# Nanobody mutations against a caspase-1-like protein from Osmeridae

Target, a caspase-1-like protein from Osmeridae (possibly a single domain): MAASELKGVRTQFVERVSKAVMDQLLDYLEDERVLITAEVEEIKEEHRQRAEKARHIIDAVLRKGDAACDKFLTSFQTIDGTLYNELQLRPRPV

Starting binder, a 120-residue nanobody (VHH): QVQLQESGGGLVQAGGSLRLSCAASGSGLTIRAMGWYRQAPGKEREQVAGILTPRFKVYADSVKGRFTISRDNDTVYLQMNSLKPEDTAVYYCAALFRDEARGGTLVLYWGQGTQVTVSS

Predicted starting complex, target first:
Amino acid sequence: MAASELKGVRTQFVERVSKAVMDQLLDYLEDERVLITAEVEEIKEEHRQRAEKARHIIDAVLRKGDAACDKFLTSFQTIDGTLYNELQLRPRPV
Amino acid sequence: QVQLQESGGGLVQAGGSLRLSCAASGSGLTIRAMGWYRQAPGKEREQVAGILTPRFKVYADSVKGRFTISRDNDTVYLQMNSLKPEDTAVYYCAALFRDEARGGTLVLYWGQGTQVTVSS
Repeated sequence: MAASELKGVRTQFVERVSKAVMDQLLDYLEDERVLITAEVEEIKEEHRQRAEKARHIIDAVLRKGDAACDKFLTSFQTIDGTLYNELQLRPRPV
Repeated sequence: QVQLQESGGGLVQAGGSLRLSCAASGSGLTIRAMGWYRQAPGKEREQVAGILTPRFKVYADSVKGRFTISRDNDTVYLQMNSLKPEDTAVYYCAALFRDEARGGTLVLYWGQGTQVTVSS
């Protein structure tokens, strides 16, 4: 469910996400133990180009299963709500 | 059946403070995240602040250092200090849920809003 949602926006996430947003996502994902410290350090040190870093983040989360994808989406919405909404994850009024 | 009720808006002089609150109720759904958006006349709605956990809070650059978001259970607060006329807007509480009626899709909901007016 969450994994399918994340797969659906992978291309646009890679094209559009900023380095600042990725840094915040990595901090949250490490704190929530979705990614361990070694994985976070590898992404930061070995994938310095923005798009390649974005690919490695989203693919690492996808490999961790649906609960990890849920935490990614929740944090992504909060960290960059504008981009989240533009990727057809639009908020709805009550 | 989600209900979001904002309160605490009003008229305040520049440099003053207001505290907004918003209670979410309705169904026992687990709220994944809460936050605040605002919309000034003729402008698009923008994110002001969000809270994922007590340790993960985000703020728009225009409000950093002046606004503080906090959460207690299903109630979110926004402490607004050193208010400026540019902060005048309708402020909307927002809550993020998995909506089972929409196939378990992650959906952000917001309420009807509360007016904040900052006079010079």

The site was a largely helical face of the target, including acidic E5 and D70, aromatic Y28, and the stretch from L73 to N85. Numbering runs sequentially along each chain, without an antibody scheme. All structures and binding effects here are computed estimates, and confirming them would take experiments.

Each mutant was made from the baseline, the best design up to that point. Mutations are always in the binder.

## Y109→F

Predicted affinity stayed about level with Y109→F, and the baseline was kept. In CDR3, Y109 had rested against target R92 and V94, whereas phenylalanine held no steady contact. Binder L106 also lost its backbone hydrogen bond to target E5. The tyrosine's contacts with the target's tail therefore seemed to contribute little.

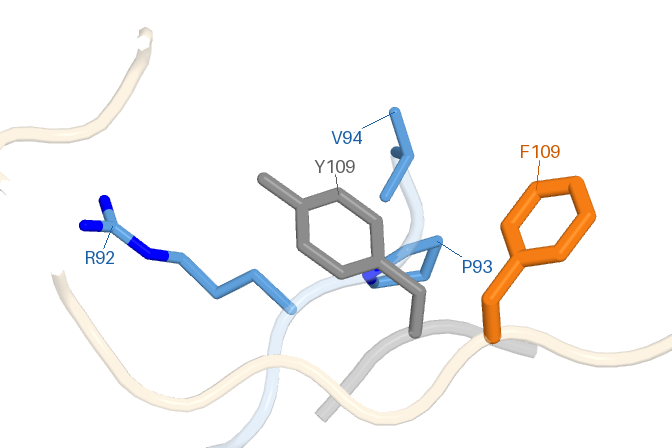
Y109→F with target R92, P93 and V94, showing the old side chain in gray, the new one in orange and target residues in blue. In every panel, a dashed line is a polar contact in that particular model; a bond that most other predictions lack is treated as absent in the text.

## R98→L and L106→N

Carrying R98→L and L106→N, the binder was predicted to bind less well than the baseline. Within CDR3, R98 had formed salt bridges with target E5 and D70, while L106 had packed on target L73. The mutant could not be placed with confidence. Losing either the charge or the hydrophobic side chain could have been responsible.

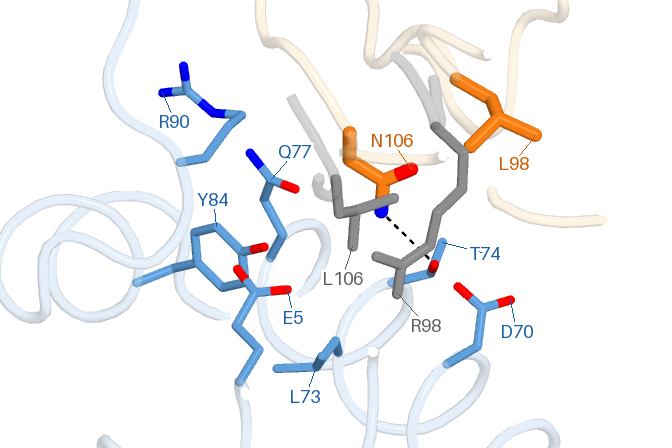
R98→L and L106→N near target E5, D70, L73, T74 and Q77.

## R98→Y

The prediction for R98→Y was a steep decline from the baseline. Again there was no reliable pose, this time from a single mutation. Tyrosine can donate a hydrogen bond but has no positive charge, so it probably could not replace arginine between target E5 and D70.

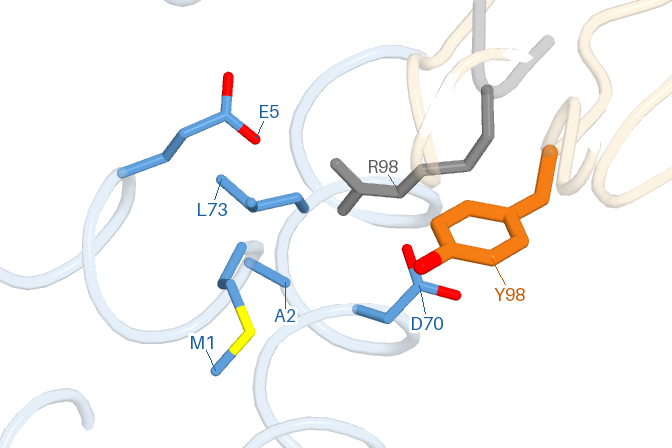
R98→Y near target A2, E5, D70 and L73.

## V58→H

Predicted affinity rose with V58→H, and this mutant became the baseline. Valine in CDR2 had packed on target T78 and I79. Histidine kept the I79 contact and added a hydrogen bond to its backbone, a plausible source of the gain. Binder R32 and F56 also picked up packing on target T74 and S75 respectively, although binder E44 came near the like-charged target E86.

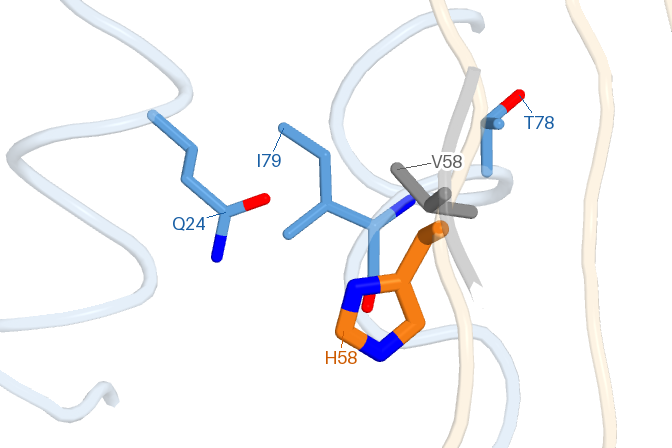
V58→H beside target Q24, T78 and I79.

## G50→S

With G50→S, the binder was modelled as weaker than the baseline. The CDR2 glycine had only grazed target T78, while serine packed on it and hydrogen-bonded to its backbone. Elsewhere, binder L106 gained contacts with target Y84, and binder Q47 lost a backbone hydrogen bond to target T82. These mostly favorable-looking changes did not explain the decline, and the mutation was not kept.

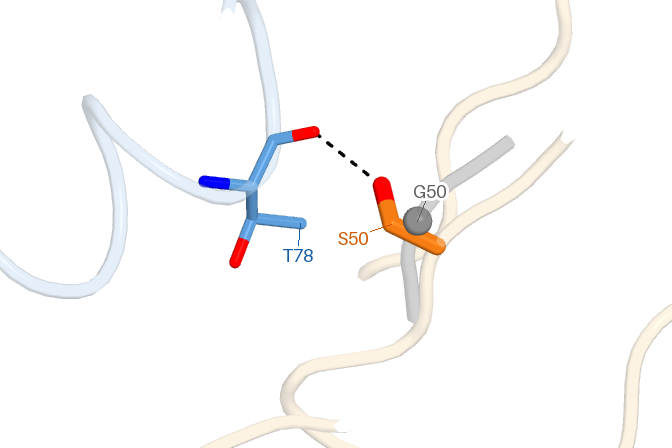
G50→S beside target T78.

## R32→L

R32→L brought a large drop in computed affinity. Leucine preserved this CDR1 position's packing on target T74 but could not form the salt bridge with target D70. Binder L106 also lost touch with T74. Nonpolar packing was apparently a poor substitute for pairing with the acid.

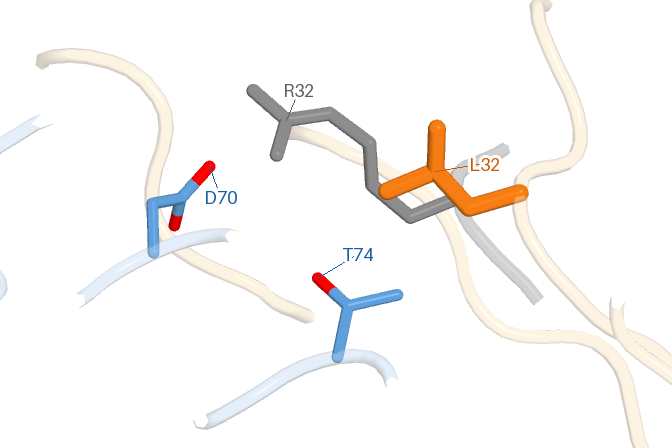
R32→L beside target D70 and T74.

## A33→T and L96→G

Predicted affinity went up with A33→T and L96→G, and both entered the baseline. In CDR1, alanine had scarcely reached target Q77 and T78. Threonine packed on and hydrogen-bonded to both, and also bonded to the backbone of target T74. In CDR3, glycine gave up leucine's packing on T74 and Q77.

Binder R32 gained a hydrogen bond to T74 and binder L106 settled against Q77, while binder Y37 lost its bond to Q77. Removing the leucine may have made room for threonine against this polar helix surface, but neither mutation was tested alone.

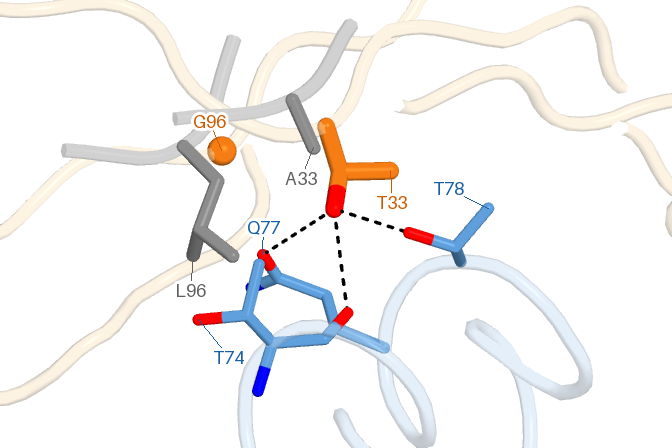
A33→T and L96→G with target T74, Q77 and T78.

## L52→Y and L106→F

Carrying L52→Y and L106→F, the binder was expected to bind far more weakly than the baseline. L52 in CDR2 had lain against target Y28, T74 and T78, and L106 against target L73, T74, Q77 and Y84. No dependable pose emerged for the mutant. One or both aromatic rings may have been too bulky for spaces that suited leucine.

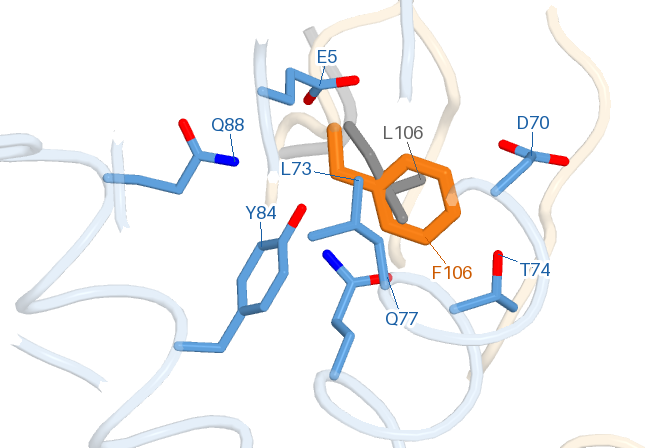
L106→F laid onto the earlier design's pose, near target L73, T74, Q77 and Y84.

## G96→A and L108→I

For G96→A with L108→I, the prediction fell far below the baseline. Alanine, like glycine, only brushed target Q77. L108 in CDR3 had packed on target Q77, G81 and N85, with a backbone hydrogen bond to N85. Isoleucine packed on Q77 and Y84 instead and lacked that bond.

Binder R32 and T33 also lost their hydrogen bonds to target T74, although binder Y37 regained its bond to Q77. The added methyl, the earlier branching of isoleucine, or both may have shifted the loops on the helix.

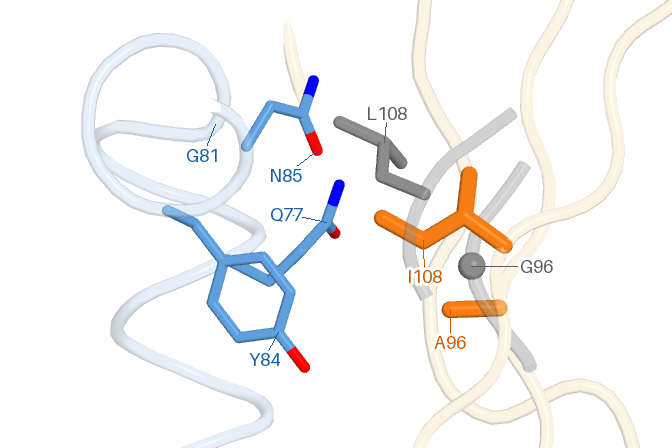
G96→A and L108→I with target Q77, G81, Y84 and N85.

## G50→S and H58→V

Predicted affinity improved with G50→S and H58→V, making this the new baseline. Serine packed on target T78, which glycine had hardly touched. The restored valine kept packing on target I79 but gave up histidine's hydrogen bonds to target Q24 and the I79 backbone. Binder V107 gained a backbone hydrogen bond to target Q77, while binder T33 lost its bond to the T74 backbone.

Earlier, serine alone had fared worse and histidine had outperformed valine. The reversal suggested that these positions depended on each other, or on the intervening changes at 33 and 96.

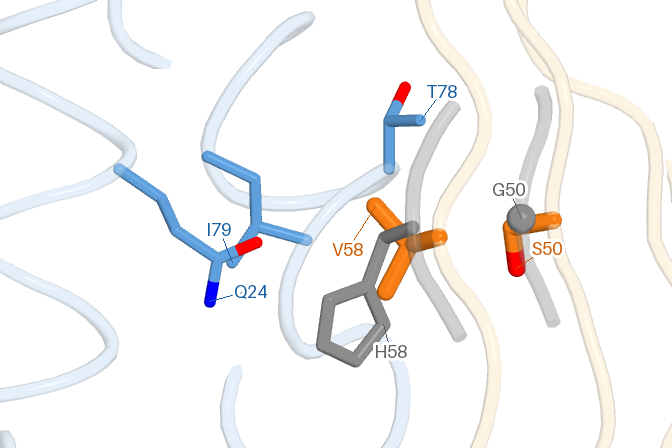
G50→S and H58→V with target Q24, T78 and I79.

## G104→M

With G104→M, modelled binding was essentially unchanged, and the baseline stood. This CDR3 glycine had no stable contact, and methionine only skimmed target E5. The extra side chain probably remained mostly exposed.

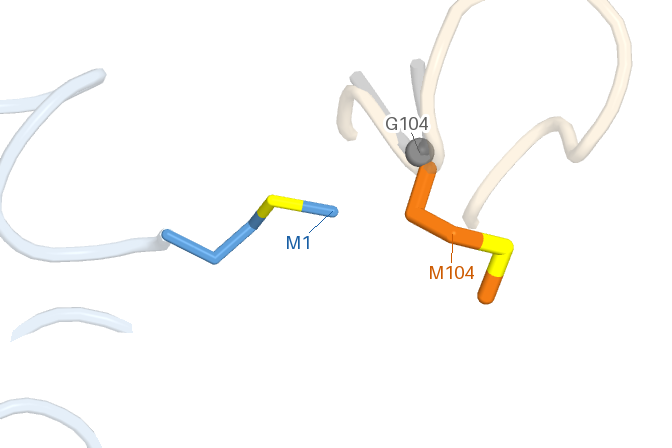
G104→M near target M1.

## S50→T and R98→F

S50→T with R98→F gave a sharp decline in predicted binding. Serine had packed on target T78 and arginine had paired with target E5 and D70, but the mutant's placement was uncertain. The result resembled that of R98→Y, so the lost charge could have been enough to explain it. Threonine's own effect remained unknown.

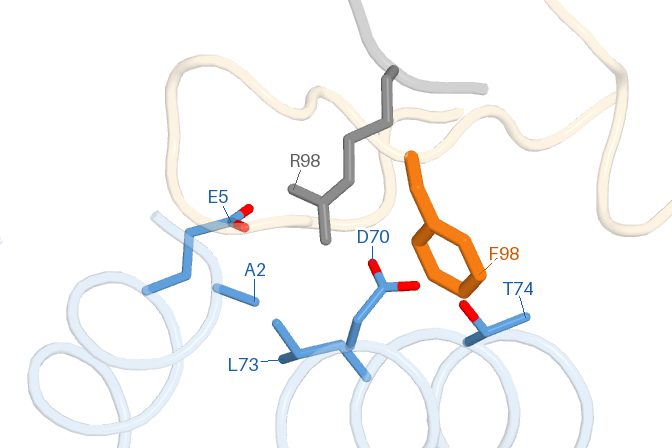
R98→F laid onto the earlier design's pose, near target E5, D70, L73 and T74.

## L108→H

Computed affinity fell heavily with L108→H. Histidine hydrogen-bonded to target Q77 but lost leucine's packing on Q77, G81 and N85, along with the backbone bond to N85. Binder R32 also lost packing on target T74, as did binder T33 and F56 on target T78. Together with the isoleucine mutant, this suggested that leucine's shape helped seat the wider interface.

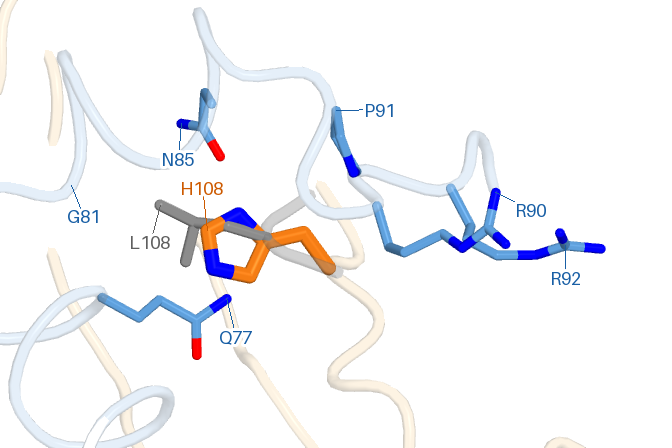
L108→H near target Q77, G81, N85 and R92.

## V107→A

Carrying V107→A, the binder was predicted to bind about as well as the baseline, which was retained. This CDR3 residue bonded to target Q77 through its backbone, which probably explained why alanine served equally well. Binder L106 lost its packing on target Y84 at no evident cost.

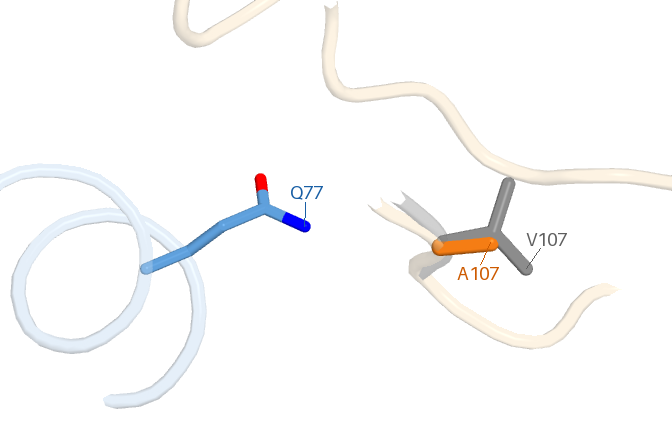
V107→A beside target Q77.

## V58→M

The prediction for V58→M showed no real departure from the baseline, so valine stayed. Methionine packed on target I79 as valine had, and its extra length found no new partner.

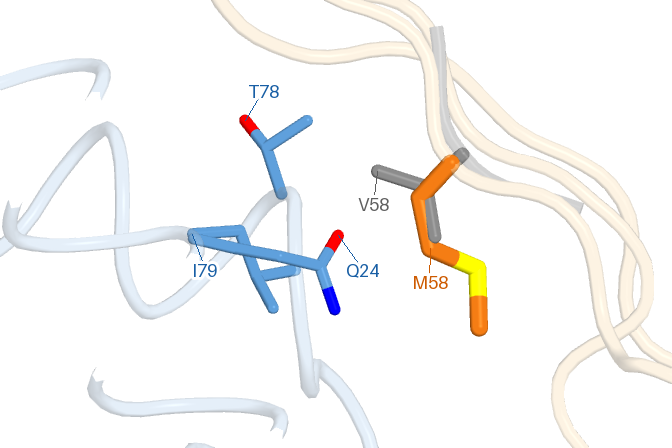
V58→M with target Q24, T78 and I79.

## I51→A

Predicted affinity dropped steeply with I51→A, and the mutant had no convincing pose. I51 in CDR2 had made only marginal contact with target T78, so direct contacts did not account for the loss. This position commonly faces the nanobody's core, and shrinking it may have unsettled the loop.

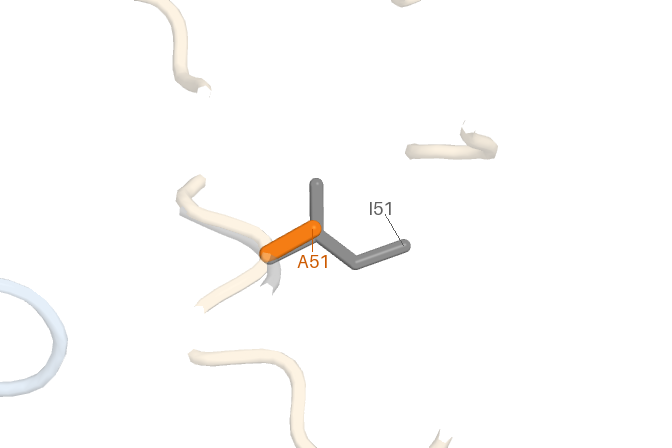
I51→A laid onto the earlier design's pose, with no target residue close enough to be drawn.

## The best design and what the target favored

The best design came from the G50→S and H58→V mutant and differed from the start by A33→T, G50→S and L96→G. It was predicted to bind far better than the starting nanobody, with a confidently modelled interface.

Final sequence: QVQLQESGGGLVQAGGSLRLSCAASGSGLTIRTMGWYRQAPGKEREQVASILTPRFKVYADSVKGRFTISRDNDTVYLQMNSLKPEDTAVYYCAAGFRDEARGGTLVLYWGQGTQVTVSS

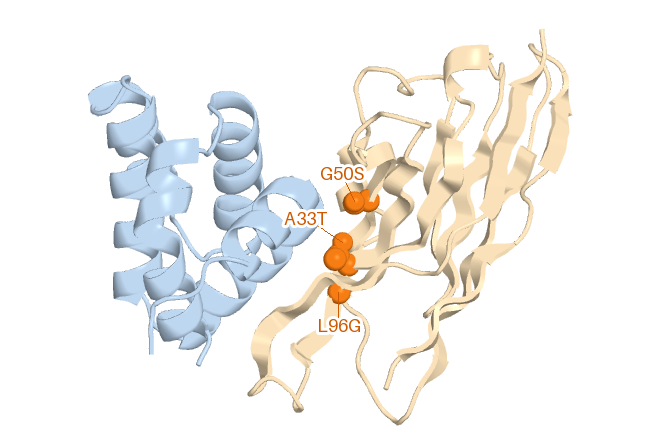
The final complex, with the target in pale blue, the binder in pale orange and side chains that differ from the start as orange spheres.

The predictions favored positive charge against the target's acidic patch, with binder R32 pairing with D70 and binder R98 with both E5 and D70. Against target Q77 and T78, they favored small hydroxyl side chains, T33 and S50, in a binder that also carried G96 and V58. Those gains came in pairs and are best carried over together.

Around this polar center, the favored design kept leucines at binder 52, 106 and 108, covering target Y28 and the stretch from L73 to N85. Binder F56 also packed on Y28 and Q47 bonded to the target backbone, though neither was varied. Valine and methionine served equally at 58, and binder 104, 107 and 109 tolerated the substitutions tried.

The predictions argued against removing either arginine, trimming I51, replacing L108, or putting aromatics at 52 and 106 together. A new hydrogen bond did not reliably improve predicted binding, particularly when it came at the expense of existing packing.